# Designing a helical binder for a Selenomonas HEPN domain

A lone tyrosine is the only aromatic residue in the helical site studied here, where it lies among leucines, valines and a rim of polar and charged side chains. The target is a HEPN domain-containing protein from Selenomonas, possibly a single domain of it, and the binder is a 65-residue miniprotein.

Target sequence: MKQGSRFMNDKRKKLPEMETLRDIAERNLQAAENILRNYPNDDGMLNIVGYHLQQCIELALKHVLETHAVKYPRTHDIDDLLDLLPEACADDFTSVAQYARIISQLESRTRYIKGYRVKLETIKDVLVVAQLTMRRL

Starting binder: NKEKRQKIQRQLPLLIEVLRELLEAIKKAAKSDDDDDEDSEADIAFLISTFPFAADNLLDSIASQ

All structures are computational models, and every binding outcome is predicted from them rather than measured. Each variant is built on, and compared with, the best design so far, called the incumbent. Mutations always refer to the binder.

## The two helices against the target face

Predicted binding after L14R is far worse than that of the starting design. Binder Leu14, on helix 1, rests against target Tyr99, Asp125, Val128 and Val129, whereas the arginine variant cannot be placed reliably on the target. Burying a long, charged side chain in this largely nonpolar patch is probably costly.

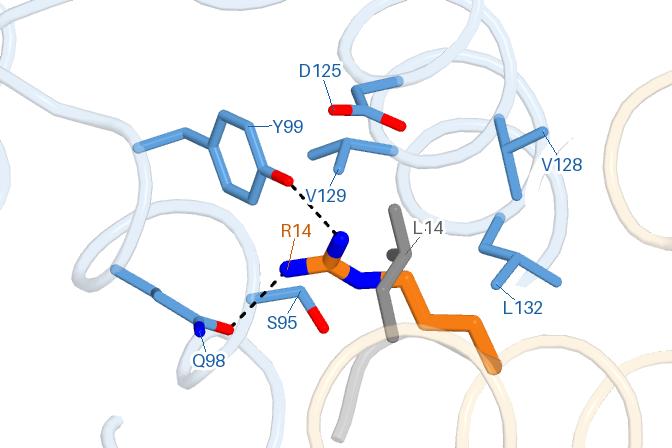
L14R beside target Tyr99, Asp125, Val128 and Val129, with the old side chain gray, the new one orange and target residues blue. These views use one predicted model apiece and draw its polar contacts as dashes; the description keeps to bonds found in a majority of the models.

The computed verdict on E24K is reduced binding. Neither side chain at this helix 1 position holds a lasting contact, and binder Asp43 even gains packing against target Arg135. The contacts do not account for the loss.

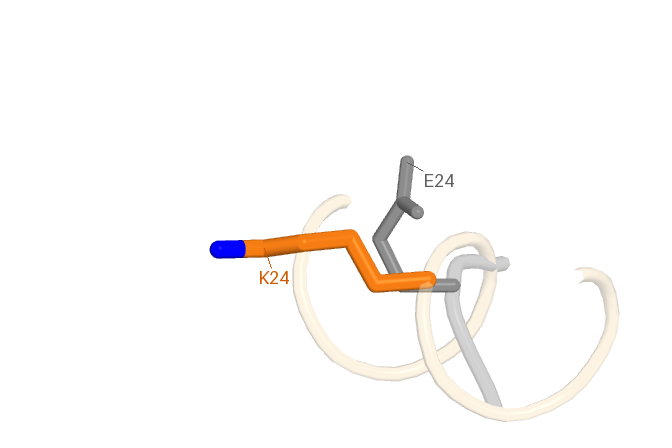
E24K, with no target residue near enough to draw.

Introducing N57F brings a steep decline in predicted binding. Binder Asn57, on helix 2, hydrogen-bonds to target Asp125 and the backbone of Glu121, and packs against both and Lys124. With phenylalanine, no dependable complex emerges, plausibly because a bulky ring cannot satisfy these polar partners.

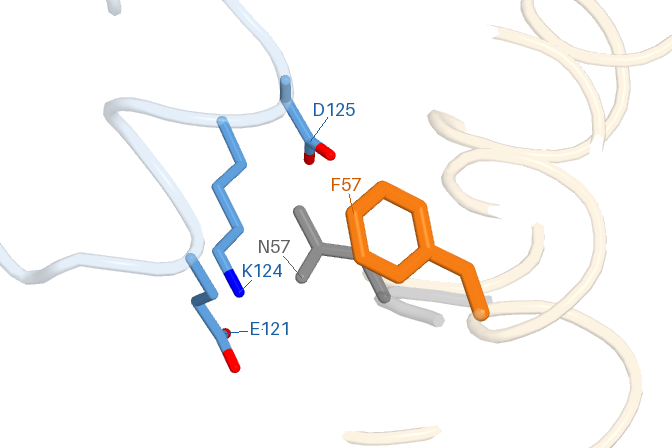
N57F with target Glu121, Lys124 and Asp125.

For modelled binding, P13N is beneficial, and this variant becomes the incumbent. Binder Pro13 has no persistent partner, but asparagine hydrogen-bonds to and packs against target Gln98. Binder Arg10 exchanges target Ile102 for Gln98, and binder Phe53 reaches target Val128, although binder Thr50 loses its hydrogen bond to target Gln131. The new amide pairing may explain the gain, as may removing a proline from helix 1.

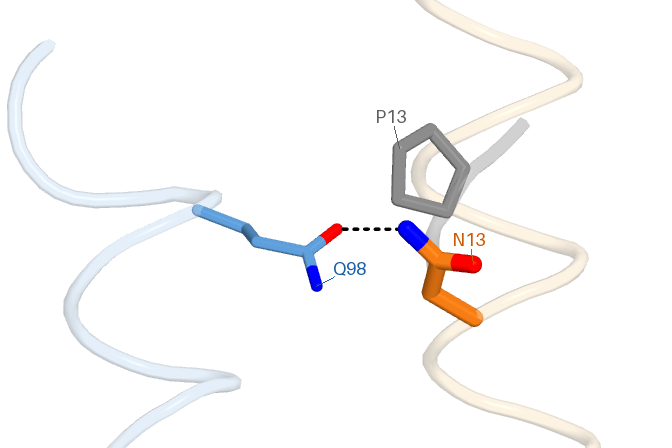
P13N with target Gln98.

## The nonpolar patch and its polar borders

Together, L14W, E17T and D60E strongly disfavor predicted binding, leaving the binder without a credible placement. In the incumbent, Leu14 fills the patch at target Tyr99, Glu17 packs on target Leu132 and forms a salt bridge with Arg136, and Asp60 has no stable partner. An oversized ring or a lost charge pair could each be responsible.

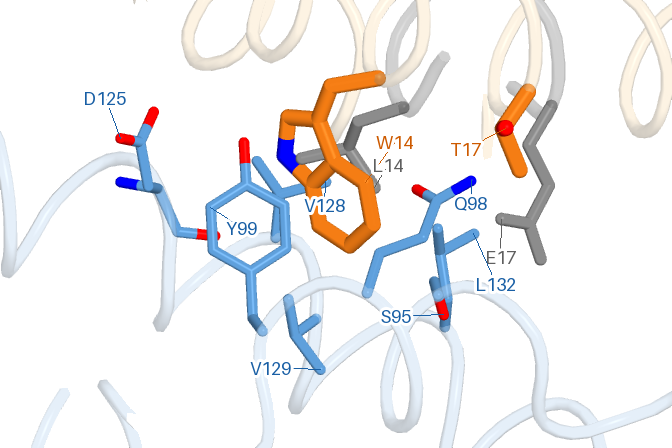
L14W and E17T with target residues including Tyr99, Val128, Val129 and Leu132.

I44V with N57T gives a worse binder in the model. Binder position 44 stays clear of the target. Threonine at 57 keeps the asparagine's contacts with target Lys124 and Asp125 and adds packing on Glu121 and Asp125, but binder Gln11 and Phe53 lose packing on target Asp125 and Val128, respectively. The helices may sit less snugly, though the two mutations cannot be separated here.

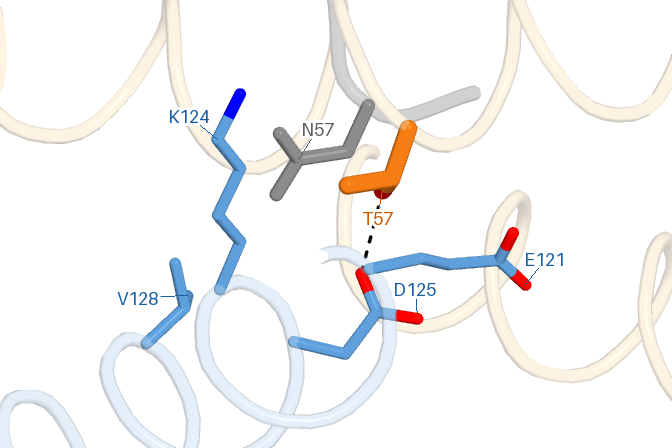
N57T with target Glu121, Lys124, Asp125 and Val128.

Computed binding after N13S, L14A and E21K falls far below that of the incumbent, and the binder's position becomes uncertain. Three features change at once: the amide facing target Gln98, the leucine on the nonpolar patch, and the glutamate paired with target Arg135 and Arg136. Alanine would likely leave a void, and lysine would face like charges.

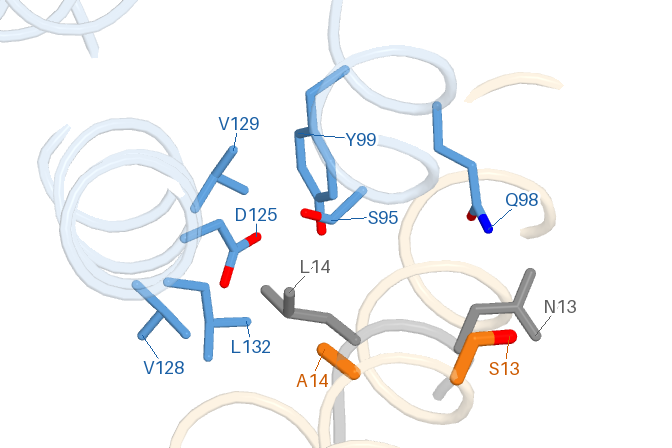
L14A and N13S, overlaid on the earlier design's pose, with target residues including Gln98, Tyr99, Val128 and Val129.

## The margins of the interface

The predicted verdict on K7T, L19G and E24K is improved binding, so all three pass into the incumbent. Threonine gives up the salt bridge from binder Lys7 to target Glu121, while positions 19 and 24 remain out of contact. Elsewhere, binder Arg10 regains target Ile102, Glu21 packs on target Arg135, and Asn57 bonds to the backbone of target Lys124. A small repositioning may underlie the gain. Since E24K is unfavorable alone on the starting design, its retention does not show that it helps.

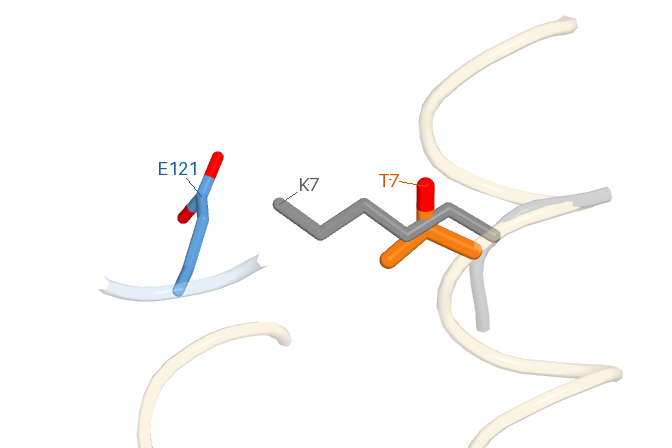
K7T with target Glu121.

Introducing L47M and S61T, both on helix 2, improves computed binding and yields a new incumbent. Methionine relinquishes the leucine's packing on target Arg135, and position 61 has no lasting contact before or after. Binder Thr50, however, recovers its hydrogen bond to target Gln131, and Glu17 adds a backbone hydrogen bond with target Arg136. Some packing on target Ile102, Gln131 and Leu132 is lost, so the benefit appears to be an indirect trade, attributable to neither mutation alone.

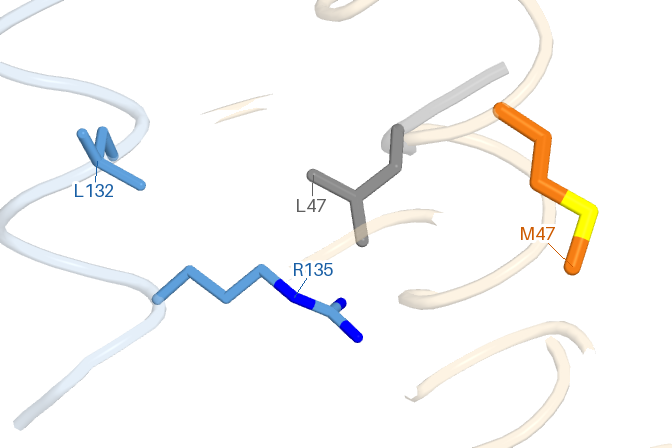
L47M with target Leu132 and Arg135.

## The surface around Lys124 and Val128

For predicted binding, N57E is harmful. Glutamate replaces the asparagine's hydrogen bond to the backbone of target Lys124 with a salt bridge to that lysine, but it also approaches the negative target Asp125. Binder Asp60 meanwhile loses the salt bridge it makes with Lys124 in the incumbent. The mutation thus seems merely to relocate a charge pair while adding repulsion.

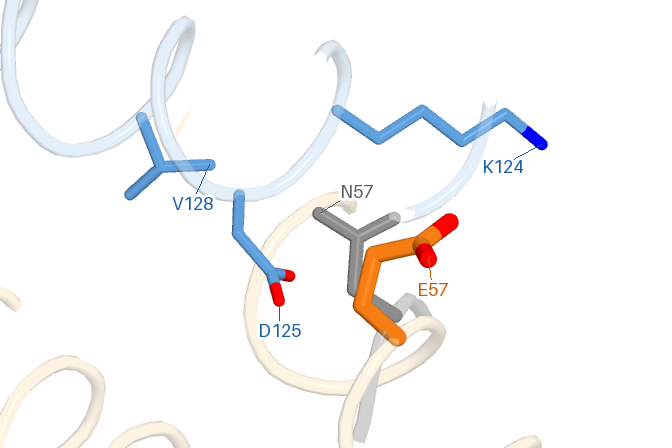
N57E with target Lys124, Asp125 and Val128.

N57T on its own also disfavors modelled binding. Threonine still packs on target Lys124, but the backbone hydrogen bond and the salt bridge from binder Asp60 disappear, despite a new backbone bond between binder Glu21 and target Arg135. Being small and polar is apparently insufficient here: the reach and geometry of the amide seem to matter.

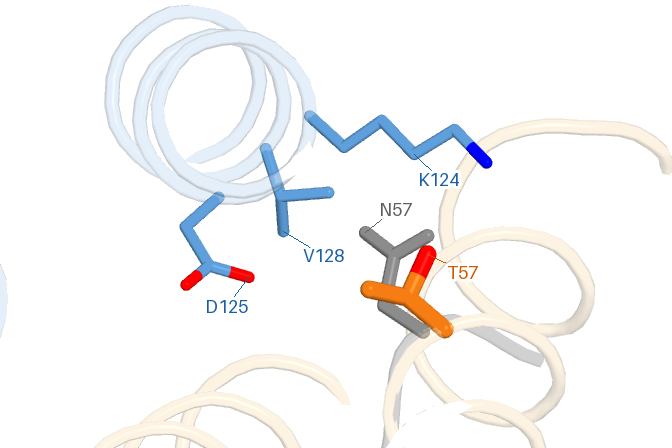
N57T with target Lys124, Asp125 and Val128.

E3L, R20L and A54G together make a worse predicted binder. Binder position 3 remains away from the target, position 20 loses a glancing contact with target Arg136, and glycine only grazes target Val128, against which Ala54 packs. Binder Phe46 gains target Leu132, but Glu17 loses its backbone bond with Arg136. The missing methyl group and glycine's poor helix propensity are possible causes, though A54G is not tested alone.

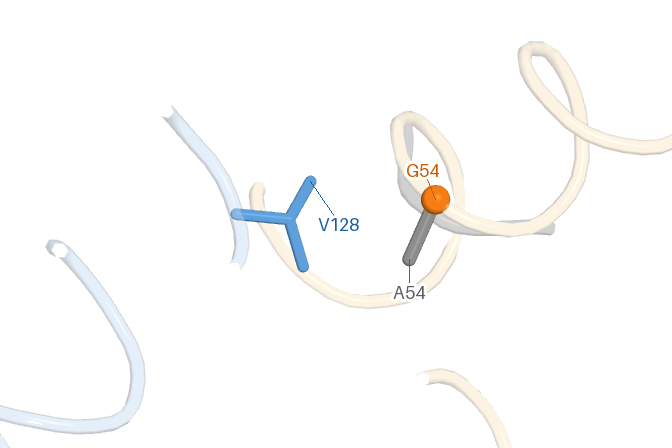
A54G with target Val128.

Modelled binding after R10K, F53Y and N57D is much worse than that of the incumbent. Lysine preserves the arginine's packing on target Gln98 and Tyr99, while tyrosine keeps target Lys124 and Leu127 but loses Val128. Aspartate shifts the backbone hydrogen bond from target Lys124 to Asp125, bringing two carboxylates close, and the Asp60 salt bridge is again lost. Repulsion would be consistent with N57E, but the other mutations may contribute.

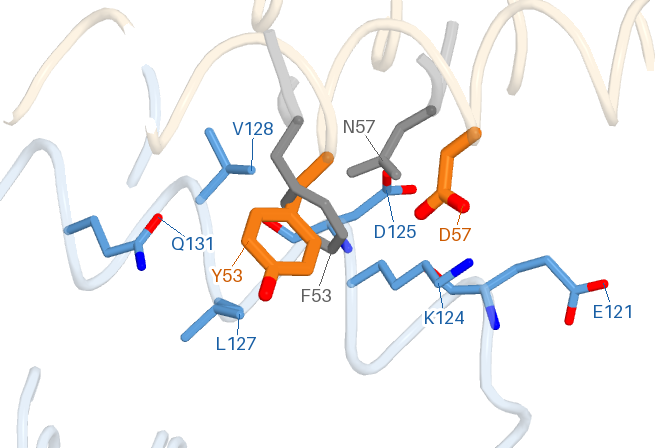
N57D and F53Y with target residues including Lys124, Asp125, Leu127 and Val128.

## The central groove and outlying positions

The computed verdict on L14F, A42Q and F46I is sharply reduced binding, with no trustworthy arrangement of the complex. In the incumbent, Phe46 lies against target Arg135 and Ala42 skims it. A ring at binder position 14 may fit the Tyr99 patch poorly, while isoleucine removes a flat surface suited to arginine. Every tested replacement of Leu14 accompanies a large predicted loss, although only L14R isolates the position.

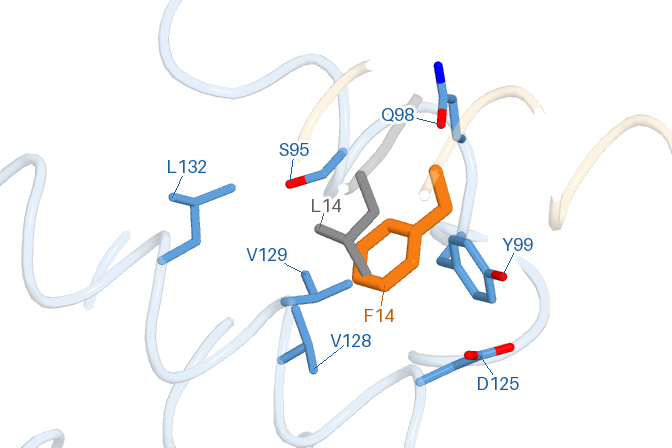
L14F with target residues including Tyr99, Val128 and Val129.

Introducing P52G produces no appreciable shift in predicted binding, and the incumbent stands. Neither residue at this helix 2 position engages the target. Binder Met47 gains packing on target Arg135 and Asn57 a hydrogen bond to target Asp125, which perhaps offset contacts lost by binder Val18, Phe46 and Thr50.

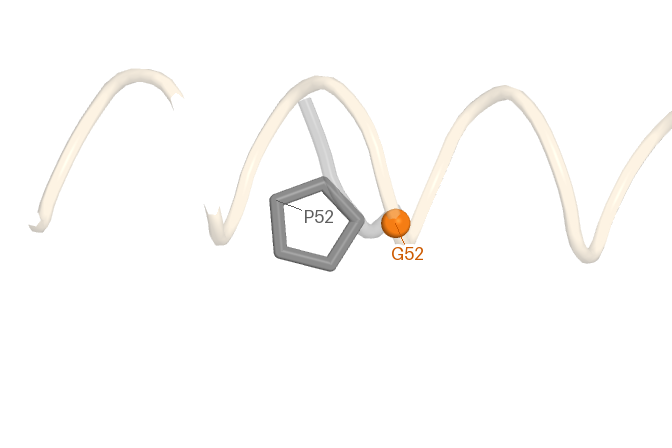
P52G, with no target residue within drawing range.

For modelled binding, N1S with D56T is essentially inconsequential, and neither is retained. The binder's first residue and position 56 on helix 2 lack stable target contacts in both forms, which fits the neutral result.

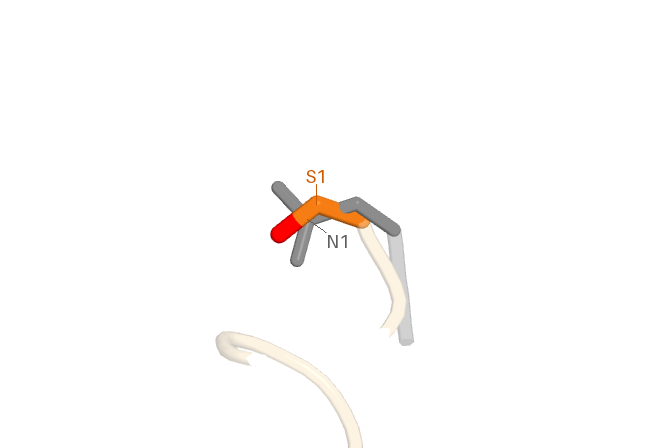
N1S, with no target residue close enough to show.

## What the target asks of a binder

The best design carries K7T, P13N, L19G, E24K, L47M and S61T. It is predicted to bind far better than the starting design, and its interface is modelled with confidence.

Final binder: NKEKRQTIQRQLNLLIEVGRELLKAIKKAAKSDDDDDEDSEADIAFMISTFPFAADNLLDTIASQ

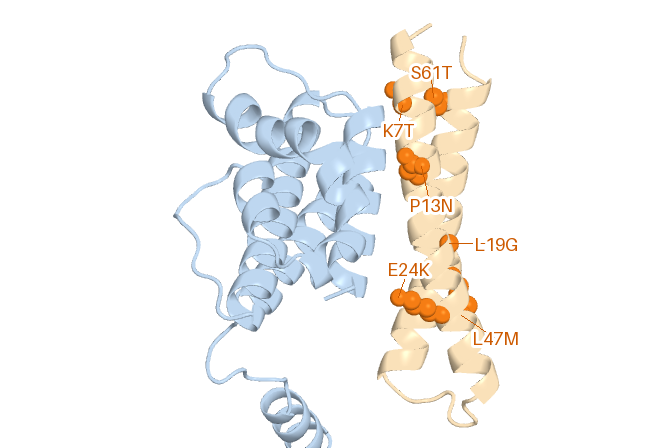
The final complex, with the target pale blue, the binder pale orange and side chains that differ from the start as orange spheres.

The predictions favor a nonpolar center: leucine at binder position 14 against target Tyr99, Val128 and Val129, supported by binder Val18 on target Leu132, Phe53 on Leu127 and Val128, and Ala54 on Val128. Around it, they favor neutral amides, with binder Asn13 facing target Gln98 and Asn57 beside target Lys124. Binder Gln11 and Thr50 add hydrogen bonds to target Asp125 and Gln131.

Acidic side chains appear to suit the basic rim, where binder Glu17, Glu21 and Asp43 meet target Arg135 or Arg136, and binder Asp60 meets target Lys124. These assignments rest mainly on modelled contacts and combined mutations.

The clearest things to avoid, according to the predictions, are arginine at position 14 and phenylalanine, glutamate or threonine at 57. Less directly, they argue against enlarging or shrinking Leu14, removing the acids opposite the target's arginines, or placing aspartate next to target Asp125.